# A nanobody against a DUF6314 protein

A lone cysteine lies at the end of a strand in the target, a DUF6314 domain-containing protein from Rhodobacterales. Near it are aromatic side chains and proline-bearing loops, which belong to the site addressed here by a 116-residue nanobody. All structures and binding changes below come from computation, with nothing measured in the laboratory.

Target sequence: MSLPRRLSDFEGHWSLTRTILDMQAGQVVQADGHTVLSPTEDGLIYDEEVTLRVPRQAEMKGTRRYLWHAAGEAIAINFDDGRYFHRLALGQAHASDHHDCPPDSYYAVYDFSAWPVWSVRWIVSGPRKSYEMSTEYRLR

Starting nanobody: EVQLQASGGGLVQAGGSLRLSCAASRSVSSFYLMGWYRQAPGKQRELVASIDILGFILYPDSVKGRFAISRDNAENTVYLQMNSLKPEDTAVYYCNTITSYGQPFWGQGTQVTVSS

In silico complex, binder last:
């Protein structure tokens, strides 16, 4: 079984597909696009661009940026302003972590068992939100 | 209770730039969703750009590559940078936030007028 062992194993261009199961709104949102993980002096910059398809609505464009840094046998993932988001443990097929922003909770489950195809599932709950977001990445 | 103050509108020639600011009475990093909407006379209010608590940004094709939303947590401010402005961007622009409890708050509008 091939597994990612270090931050640099993620560097490159990834195509992605995403499904959002929005239990609050009772709908399924599909997205596709790409992510580029680009080197810097301190780590990698994660840049995502997607097209979202919501039923009965015009397509929307989406973007996000995170900062990825080596942190021992893990990757620390920060928001683009440098605030800590969550940690991705390396060396195993599955890794999980959470990010709490009360009253909301965000849980991530990473799956590297088919590396270099990998995925993350976010389970999100709060007073006014309930959804699961699954993203699969493939080398381009 | 959240107070939102929008500013930065004005008159600009086509191809020009403006930066709108929305100062919040609370930290912007704790909001579920923040966004900019616009409404031209006789038209419905439409989304221009939004950013969620996880930093995910959404926008329609009509502003892709021209407008950018950002937030500054230290200043409790959300910005809309508008470049390559066109006459059809003329509208009143409103900032908005939705809390994690689903409560919406709206700022006062700021007029943007783009002359040809």
């Amino acid at each position: 079984m091939s597994l990612p062992r270090r931050l640099s194993d993620f560097e490159g261009h990834w195509s992605l597909t995403r499904t959002i199961l929005d239990m609050q709104a009772g709908q399924v949102v599909q997205a596709d696009g790409h992510t580029v993980l680009s080197p810097t002096e301190d780590g990698l910059i994660y840049d995502e661009e997607v097209t979202l398809r919501v039923p009965r609505q015009a397509e929307m464009k989406g973007t996000r940026r995170y900062l990825w840094h080596a942190a021992g046998e893990a990757i620390a993932i920060n928001f683009d302003d440098g605030r800590y988001f969550h940690r991705l443990a390396l060396g195993q097929a599955h890794a999980s972590d959470h990010h709490d922003c009360p009253p909301d909770s965000y849980y991530a489950v990473y799956d590297f068992s088919a590396w270099p195809v990998w995925s993350v599932r976010w389970i999100v709950s709060g007073p006014r939100k309930s959804y699961e977001m699954s993203t699969e990445y493939r080398l381009r | 209770e959240v107070q939102l103050q929008a500013s930065g509108g004005g008159l600009v020639q086509a191809g020009g730039s403006l930066r709108l600011s929305c100062a919040a009475s609370r930290s912007v990093s704790s909001f579920y969703l923040m966004g900019w909407y616009r409404q031209a006379p006789g038209k419905q209010r439409e989304l221009v750009a939004s950013i969620d608590i996880l930093g995910f940004i959404l926008y329609p094709d009509s502003v892709k590559g021209r407008f950018a939303i950002s937030r500054d947590n230290a200043e409790n401010t959300v910005y809309l940078q508008m470049n390559s402005l066109k006459p059809e961007d003329t509208a009143v622009y409103y900032c908005n936030t939705i809390t994690s409890y689903g409560q919406p708050f709206w700022g006062q509008g700021t007029q943007v007028t783009v002359s040809s």

Residues are numbered sequentially along each chain, without an antibody numbering scheme. The binder's CDR2 makes most of the starting contacts: Ile53 touches the target's Cys101, Leu54 sits among aromatic rings, and Ile57 and Tyr59 form backbone hydrogen bonds with a target strand. CDR1 and CDR3 reach the surface around the target's Pro103 and Lys129. Each step mutates the best design so far, initially the starting nanobody, and is compared with it.

## The proline loops and the aromatic patch

The Tyr101Ile variant is predicted to bind less strongly. In CDR3, Tyr101 rests against the target's Pro103 and Pro127. Isoleucine leaves both for the target's Arg128, where it packs and makes a backbone hydrogen bond, while the neighbouring binder Ser100 loses its bond to the target's Asp104. Aromatic rings stack well on proline, which may explain the preference for tyrosine.

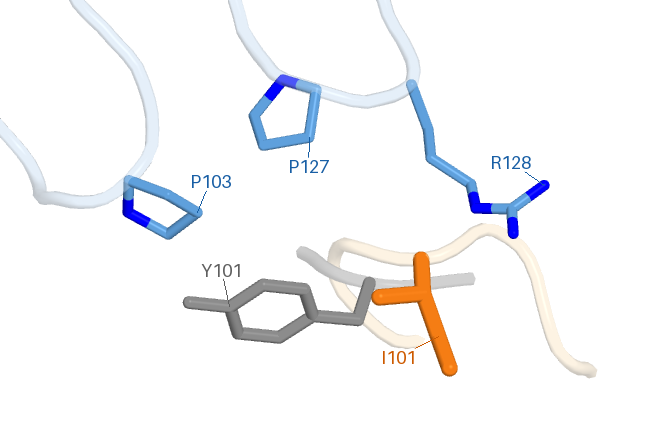
Tyr101Ile near the target's Pro103, Pro127 and Arg128, with the old side chain gray, the new one orange and target residues blue. The close-ups each come from a single predicted structure, whose polar contacts are dashed; some don't hold up in repeat predictions, and the text doesn't count them.

Leu54Asp/Tyr59Trp/Ser100Glu leaves predicted binding about level, and is not kept. Leu54 packs against the target's Phe79, Phe85 and Tyr106, with a backbone hydrogen bond to Tyr66. Aspartate retains only the Phe79 packing, but hydrogen-bonds to Tyr106 and forms a salt bridge with the target's Lys129. Trp59 preserves the tyrosine's contacts, and Glu100 loses the serine's. Gains and losses may cancel.

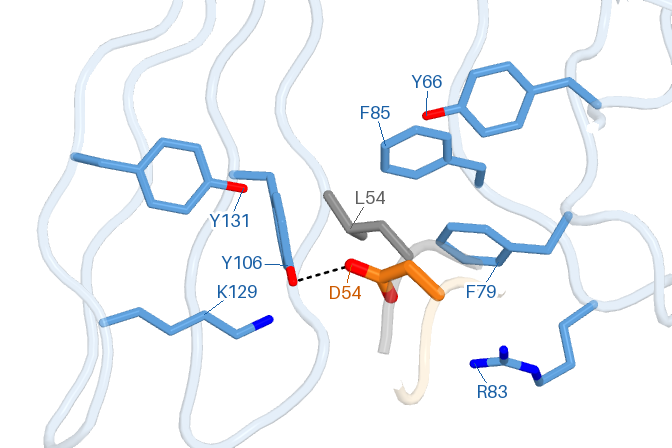
Leu54Asp among the target's Tyr66, Phe79, Phe85, Tyr106 and Lys129.

With Tyr32Ser/Leu58Gln/Tyr101Asn, modelled binding deteriorates sharply. The binder shifts, and Ser32 in CDR1 only grazes the target's Lys129, against which the tyrosine packed. Gln58 still meets the target's Leu52, but Asn101 gives up the prolines for a backbone bond to the target's Arg128. Removing two rings together is a plausible cause, though no mutation is isolated.

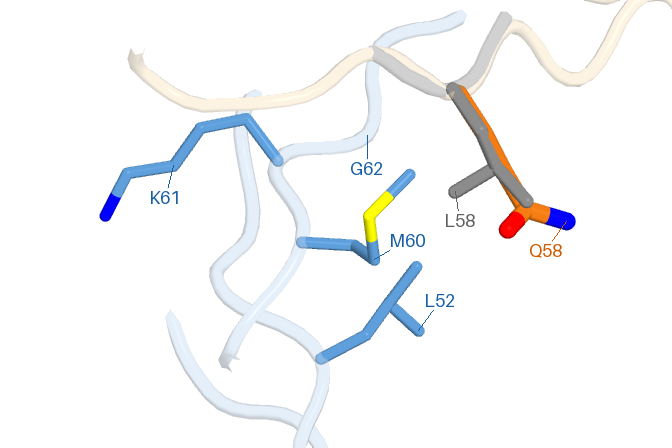
Leu58Gln beside the target's Leu52, Met60, Lys61 and Gly62.

## The strand beside CDR2 and its surroundings

The Ser29Leu/Phe56Thr/Tyr59His variant is expected to bind more weakly. Phe56 spreads across the target's Val50, Leu52, Gly62, Thr63 and Arg64, whereas threonine reaches only Arg64, albeit with a hydrogen bond. His59 keeps the backbone bond to the target's Lys61 but loses its packing on Thr63, and position 29 makes no lasting contact either way. The uncovered strand surface is a likely cost.

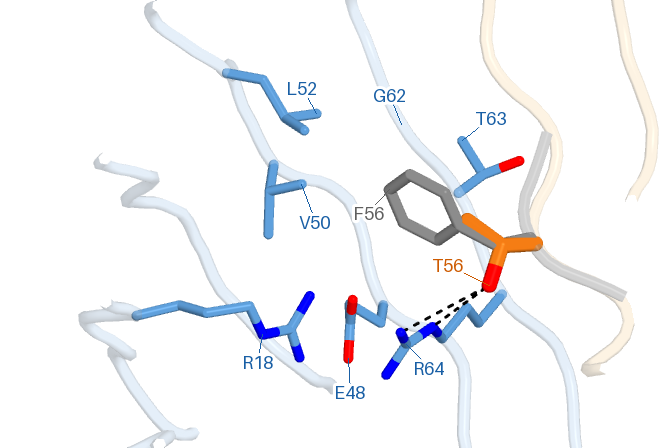
Phe56Thr over the target's Val50, Leu52, Gly62, Thr63 and Arg64.

Leu54Gln produces little change in computed binding, so leucine stays. Glutamine packs against the same target rings and exchanges the backbone bond to Tyr66 for a hydrogen bond to Tyr106. Together with the aspartate variant, this suggests that the patch accepts a polar side chain able to engage the target's tyrosine.

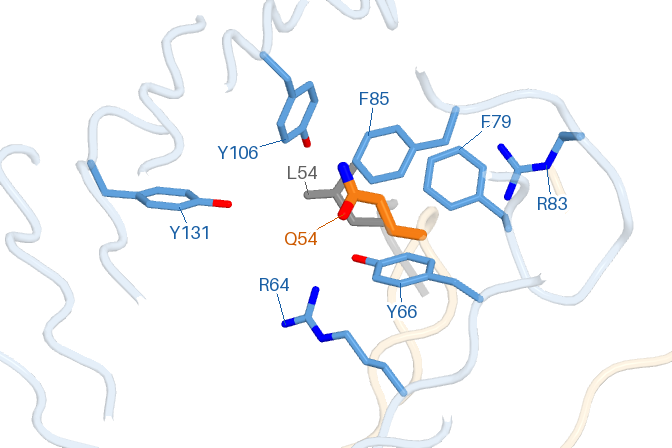
Leu54Gln among the target's Tyr66, Phe79, Phe85 and Tyr106.

For Leu54Ile/Leu58Ile/Tyr101Trp, predicted binding falls. Ile54 loses the target's Phe79, and the binder's framework residue Asn73 loses its hydrogen bond to the target's Asp81. However, Ile58 adds the target's Met60, and Trp101 keeps both prolines while gaining a backbone bond to Arg128. These mixed changes do not clearly explain the decline.

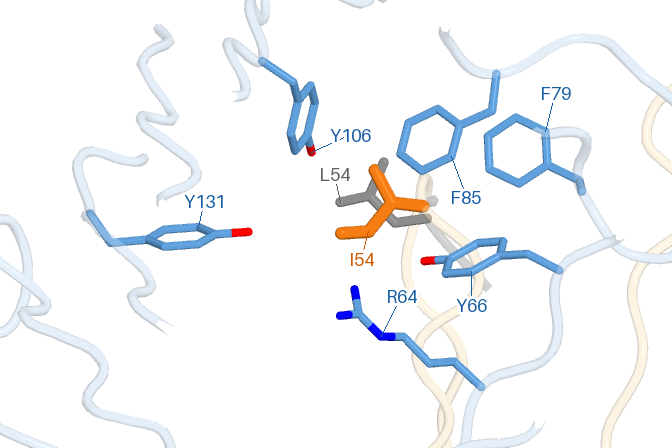
Leu54Ile beside the target's Tyr66, Phe79, Phe85 and Tyr106.

The Phe56Trp variant is predicted to bind less tightly. Of the target surface that phenylalanine covers, tryptophan retains only Arg64. A glycine such as the target's Gly62 leaves room for a side chain to lie close to the strand, but the larger ring apparently cannot settle there.

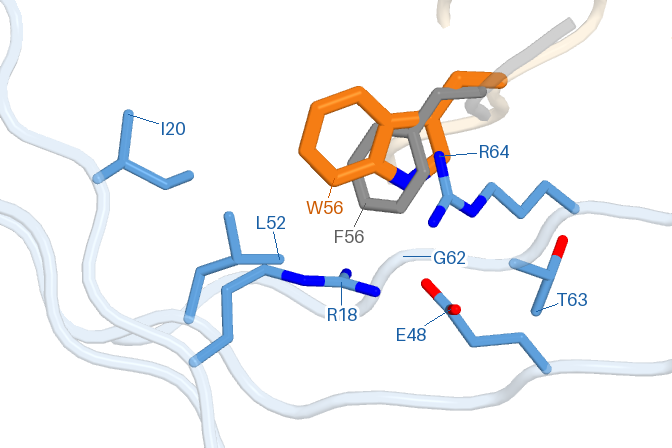
Phe56Trp near the target's Leu52, Gly62, Thr63 and Arg64.

Ile53Leu/Leu58Met/Tyr59Asp sends predicted binding far down. The original residues touch the target's Cys101, Leu52 and the Lys61 strand, respectively. The variant cannot be placed reliably on the target, so its contacts offer no explanation.

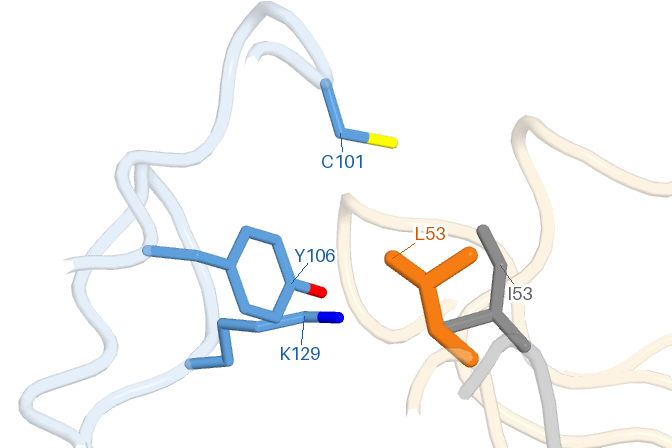
Ile53Leu near the target's Cys101, Tyr106 and Lys129.

With Ile53Leu/Leu54Ile/Ser100Ala, modelled binding also deteriorates greatly, and the placement is again uncertain. Alanine lacks the hydroxyl that serine can offer the target's Asp104, and the other mutations move the side-chain branch points beside its Cys101 and aromatic patch. Ile53Leu is common to this step and the previous one, which makes it suspect without establishing its role.

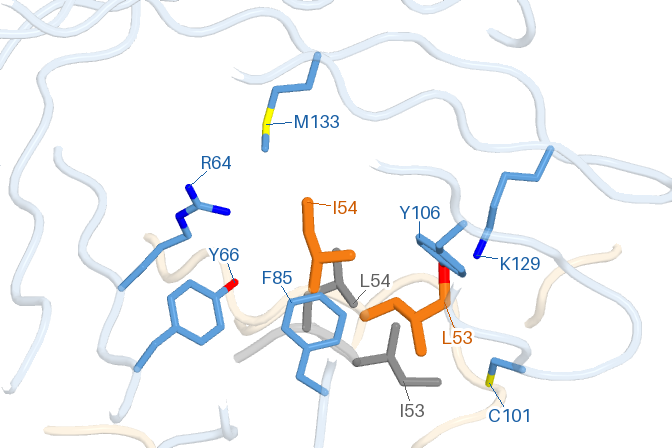
Leu54Ile and Ile53Leu near the target's Tyr66, Phe85, Cys101 and Tyr106.

The Leu58Trp variant is expected to bind far less strongly. Leucine packs against the target's Leu52, and this single replacement leaves no dependable model of the complex. The position lies between the two binder residues that pair with the target strand, so a bulky ring might obstruct that pairing.

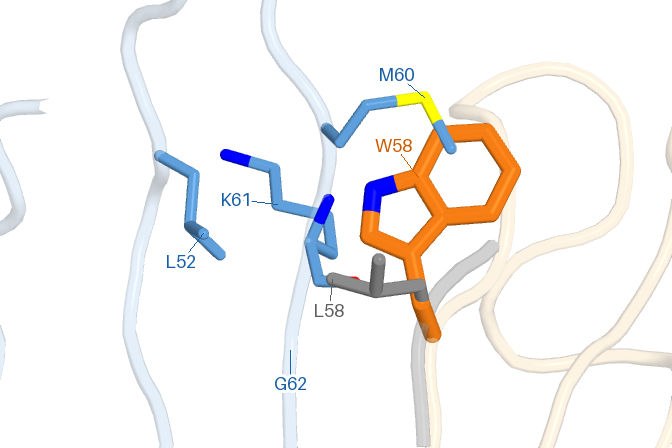
Leu58Trp, with the variant laid onto the earlier design's pose, beside the target's Leu52, Met60, Lys61 and Gly62.

Ser29Asp/Phe56Leu/Tyr59Arg lowers computed binding. Asp29 gains a salt bridge with the target's Arg83, and Arg59 keeps the backbone bond to Lys61 while replacing the tyrosine's packing with a hydrogen bond to Thr63. Leu56 falls short of the target's Val50 and Leu52. The new polar contacts seem insufficient to repay the lost packing.

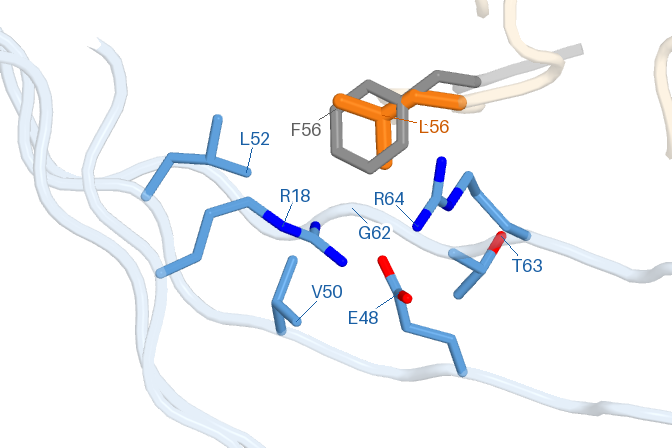
Phe56Leu over the target's Val50, Leu52, Gly62, Thr63 and Arg64.

With Ile57Arg, predicted binding improves, and this variant becomes the best design so far. Isoleucine contributes only a backbone hydrogen bond to the target's Thr63. Arginine preserves it and extends to the target's Asp80 to form a salt bridge. That added charge pair probably accounts for the gain, even though the binder's Tyr59 loses its side-chain packing.

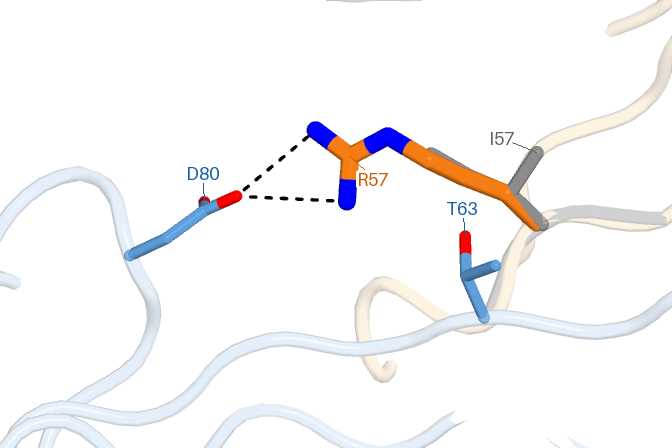
Ile57Arg with the target's Thr63 and Asp80.

## Around the cysteine and across the binder's loops

The Ile53Arg variant is expected to bind about as strongly, and is set aside. Arginine still packs on the target's Cys101, hydrogen-bonds to the backbone of Cys101 and Pro102, and forms a salt bridge with Asp104. The binder's Ser100 meanwhile loses its bond to that aspartate, so one partner may simply displace another.

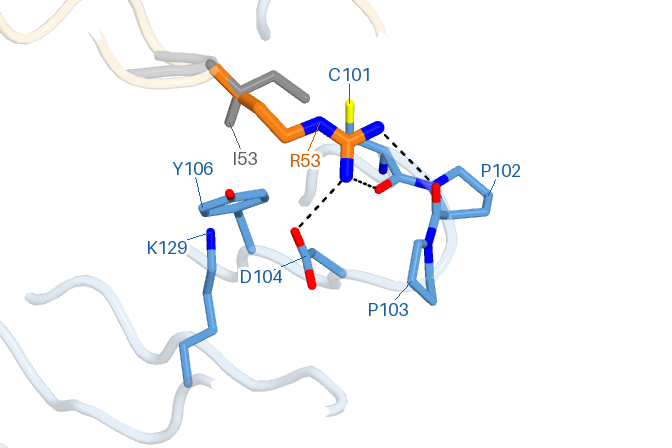
Ile53Arg beside the target's Cys101, Pro102, Pro103 and Asp104.

Tyr59Leu/Ser100Ile/Gly102Ala brings a large drop in predicted binding. The binder moves, and Leu59 no longer holds the backbone of the target's Lys61. Ile100 leaves the target's Pro103 and Asp104 and merely brushes Ala25 and Gln27, while Ala102 loses the glycine's faint contact with the target's Arg128. Both CDR2 and CDR3 are disturbed, and the cause cannot be assigned to one mutation.

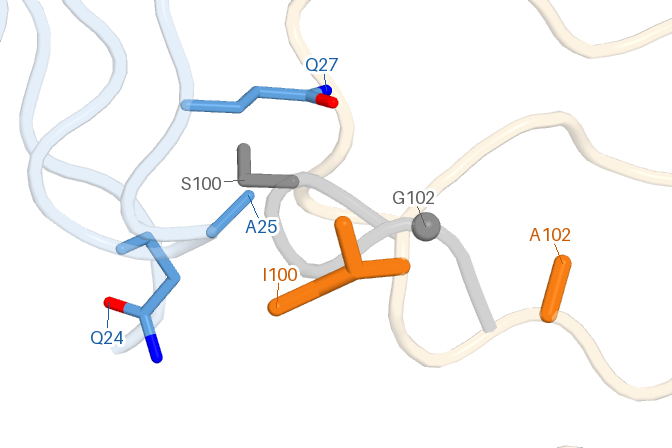
Ser100Ile and Gly102Ala, with the old binder laid onto the new pose, and the target's Gln24, Ala25 and Gln27.

With Phe56Leu/Arg57Lys/Gln103Glu, modelled binding declines. Lys57 keeps both the backbone bond and the salt bridge to the target's Asp80, and binder position 103 makes no lasting contact before or after. Leu56 touches only the target's Gly62, losing Val50, Thr63 and Arg64. Reduced coverage of the strands is again the likeliest explanation.

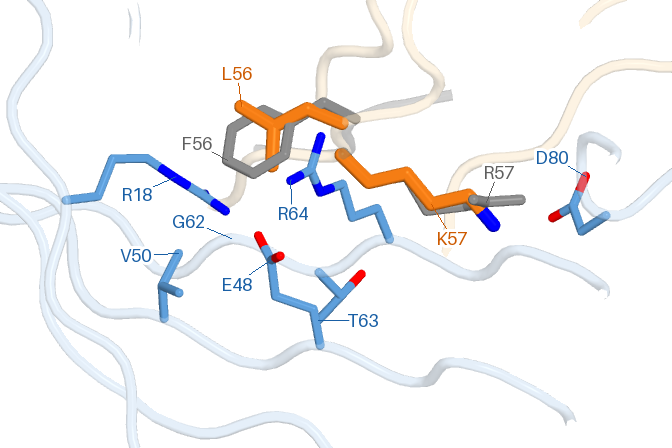
Phe56Leu and Arg57Lys with the target's Val50, Gly62, Thr63, Arg64 and Asp80.

The Tyr32Asp/Thr99Asp/Gln103Asp variant is predicted to bind more strongly, and all three mutations are carried forward. Asp32 replaces packing against the target's Lys129 with a salt bridge, despite lying near the like-charged target Asp104. Positions 99 and 103 in CDR3 remain without steady contacts. Their added negative charge could suit the target's Arg128 and Lys129 from a distance, but the contributions are not separated.

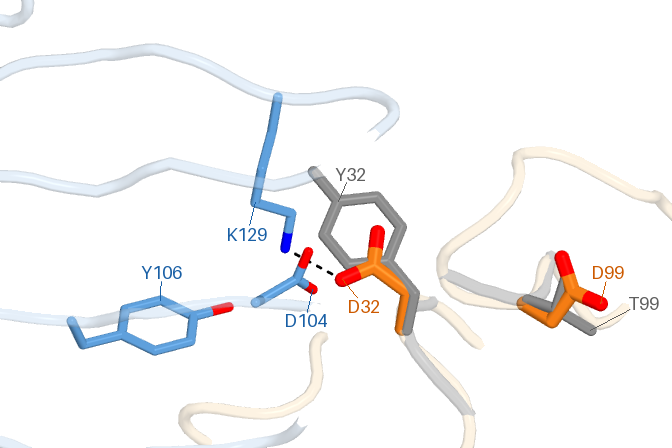
Tyr32Asp and Thr99Asp, shown with the target's Asp104, Tyr106 and Lys129.

Ser29Leu/Ile53Arg/Pro104Glu raises predicted binding, and the set is kept. Leu29 packs on the target's Arg83, which serine scarcely reached. Arg53 again engages the target's Cys101 and Asp104, this time without costing the binder's Ser100 its hydrogen bond. The binder's Glu104, like the proline, has no steady contact, but its Asp32 and Ile98 now engage the target's Arg128. Since Ile53Arg alone was neutral, the gain may depend on its companions or on the aspartates already present.

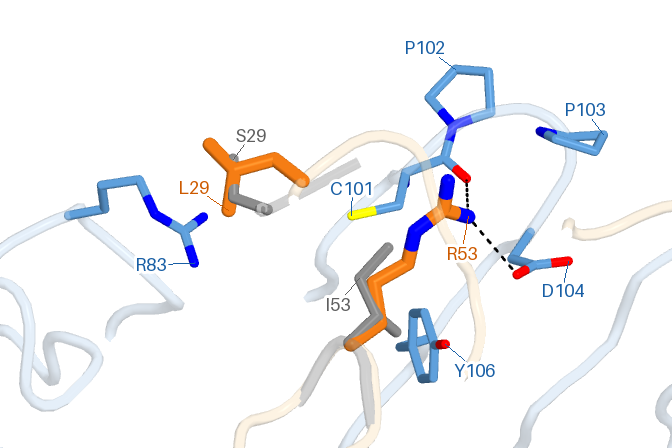
Ile53Arg and Ser29Leu with the target's Arg83, Cys101, Pro102, Pro103 and Asp104.

With Phe56Met, computed binding holds steady, and phenylalanine is retained. Methionine covers the target's Gly62, Thr63 and Arg64 but misses Val50, and the binder's Leu58 loses contact with the target's Met60. A flexible side chain may follow this surface well enough to stand in for the ring, although Leu56 made these same contacts in one variant with weaker predicted binding.

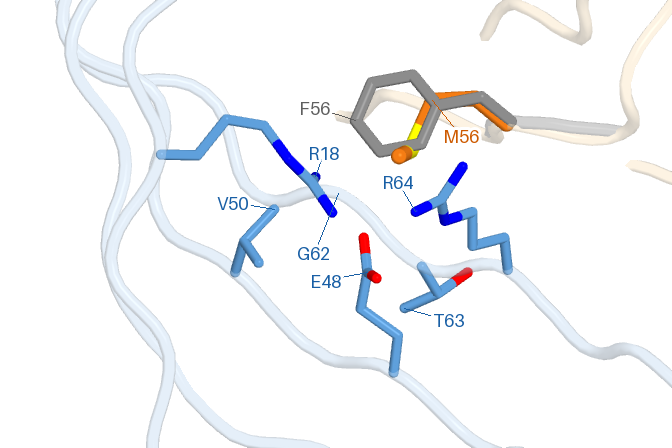
Phe56Met over the target's Val50, Gly62, Thr63 and Arg64.

## The whole interface

The best design overall carries Ser29Leu/Tyr32Asp/Ile53Arg/Ile57Arg/Thr99Asp/Gln103Asp/Pro104Glu. It is predicted to bind far more strongly than the starting nanobody, with a confidently modelled interface.

Final nanobody: EVQLQASGGGLVQAGGSLRLSCAASRSVLSFDLMGWYRQAPGKQRELVASIDRLGFRLYPDSVKGRFAISRDNAENTVYLQMNSLKPEDTAVYYCNTIDSYGDEFWGQGTQVTVSS

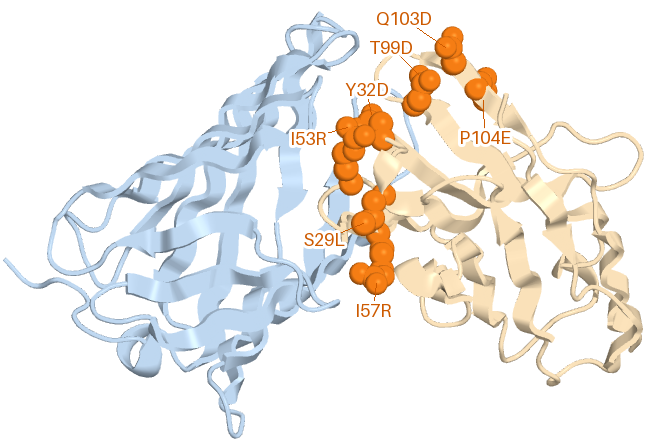
The final complex, with the target pale blue, the binder pale orange and the side chains that differ from the start as orange spheres.

The predictions favor a binder that pairs the backbone of positions 57 and 59 with the target's Thr63 and Lys61, and packs closely around that pairing. Position 56 suits phenylalanine or methionine, and leucine serves at 58. Position 54 can meet the target's aromatic patch with leucine or glutamine. In CDR3, the favored arrangement keeps Tyr101 against the target's prolines and a small hydrogen-bonding Ser100 beside its Asp104.

Around this core, the predictions favor complementary charge. Arg57 opposite the target's Asp80 is the only gain traced to a single mutation. Asp32 facing the target's Arg128 and Lys129, Arg53 facing its Asp104, Leu29 against its Arg83 and a more acidic CDR3 are supported only in combination.

The clearest things to avoid are tryptophan at binder positions 56 and 58 and isoleucine at 101, each of which weakens predicted binding alone. Leucine at 53, isoleucine at 54, and threonine or leucine at 56 also deserve caution, though they appear only alongside other mutations. On this target, the models favor adding salt bridges while preserving the strand pairing and the packing around it.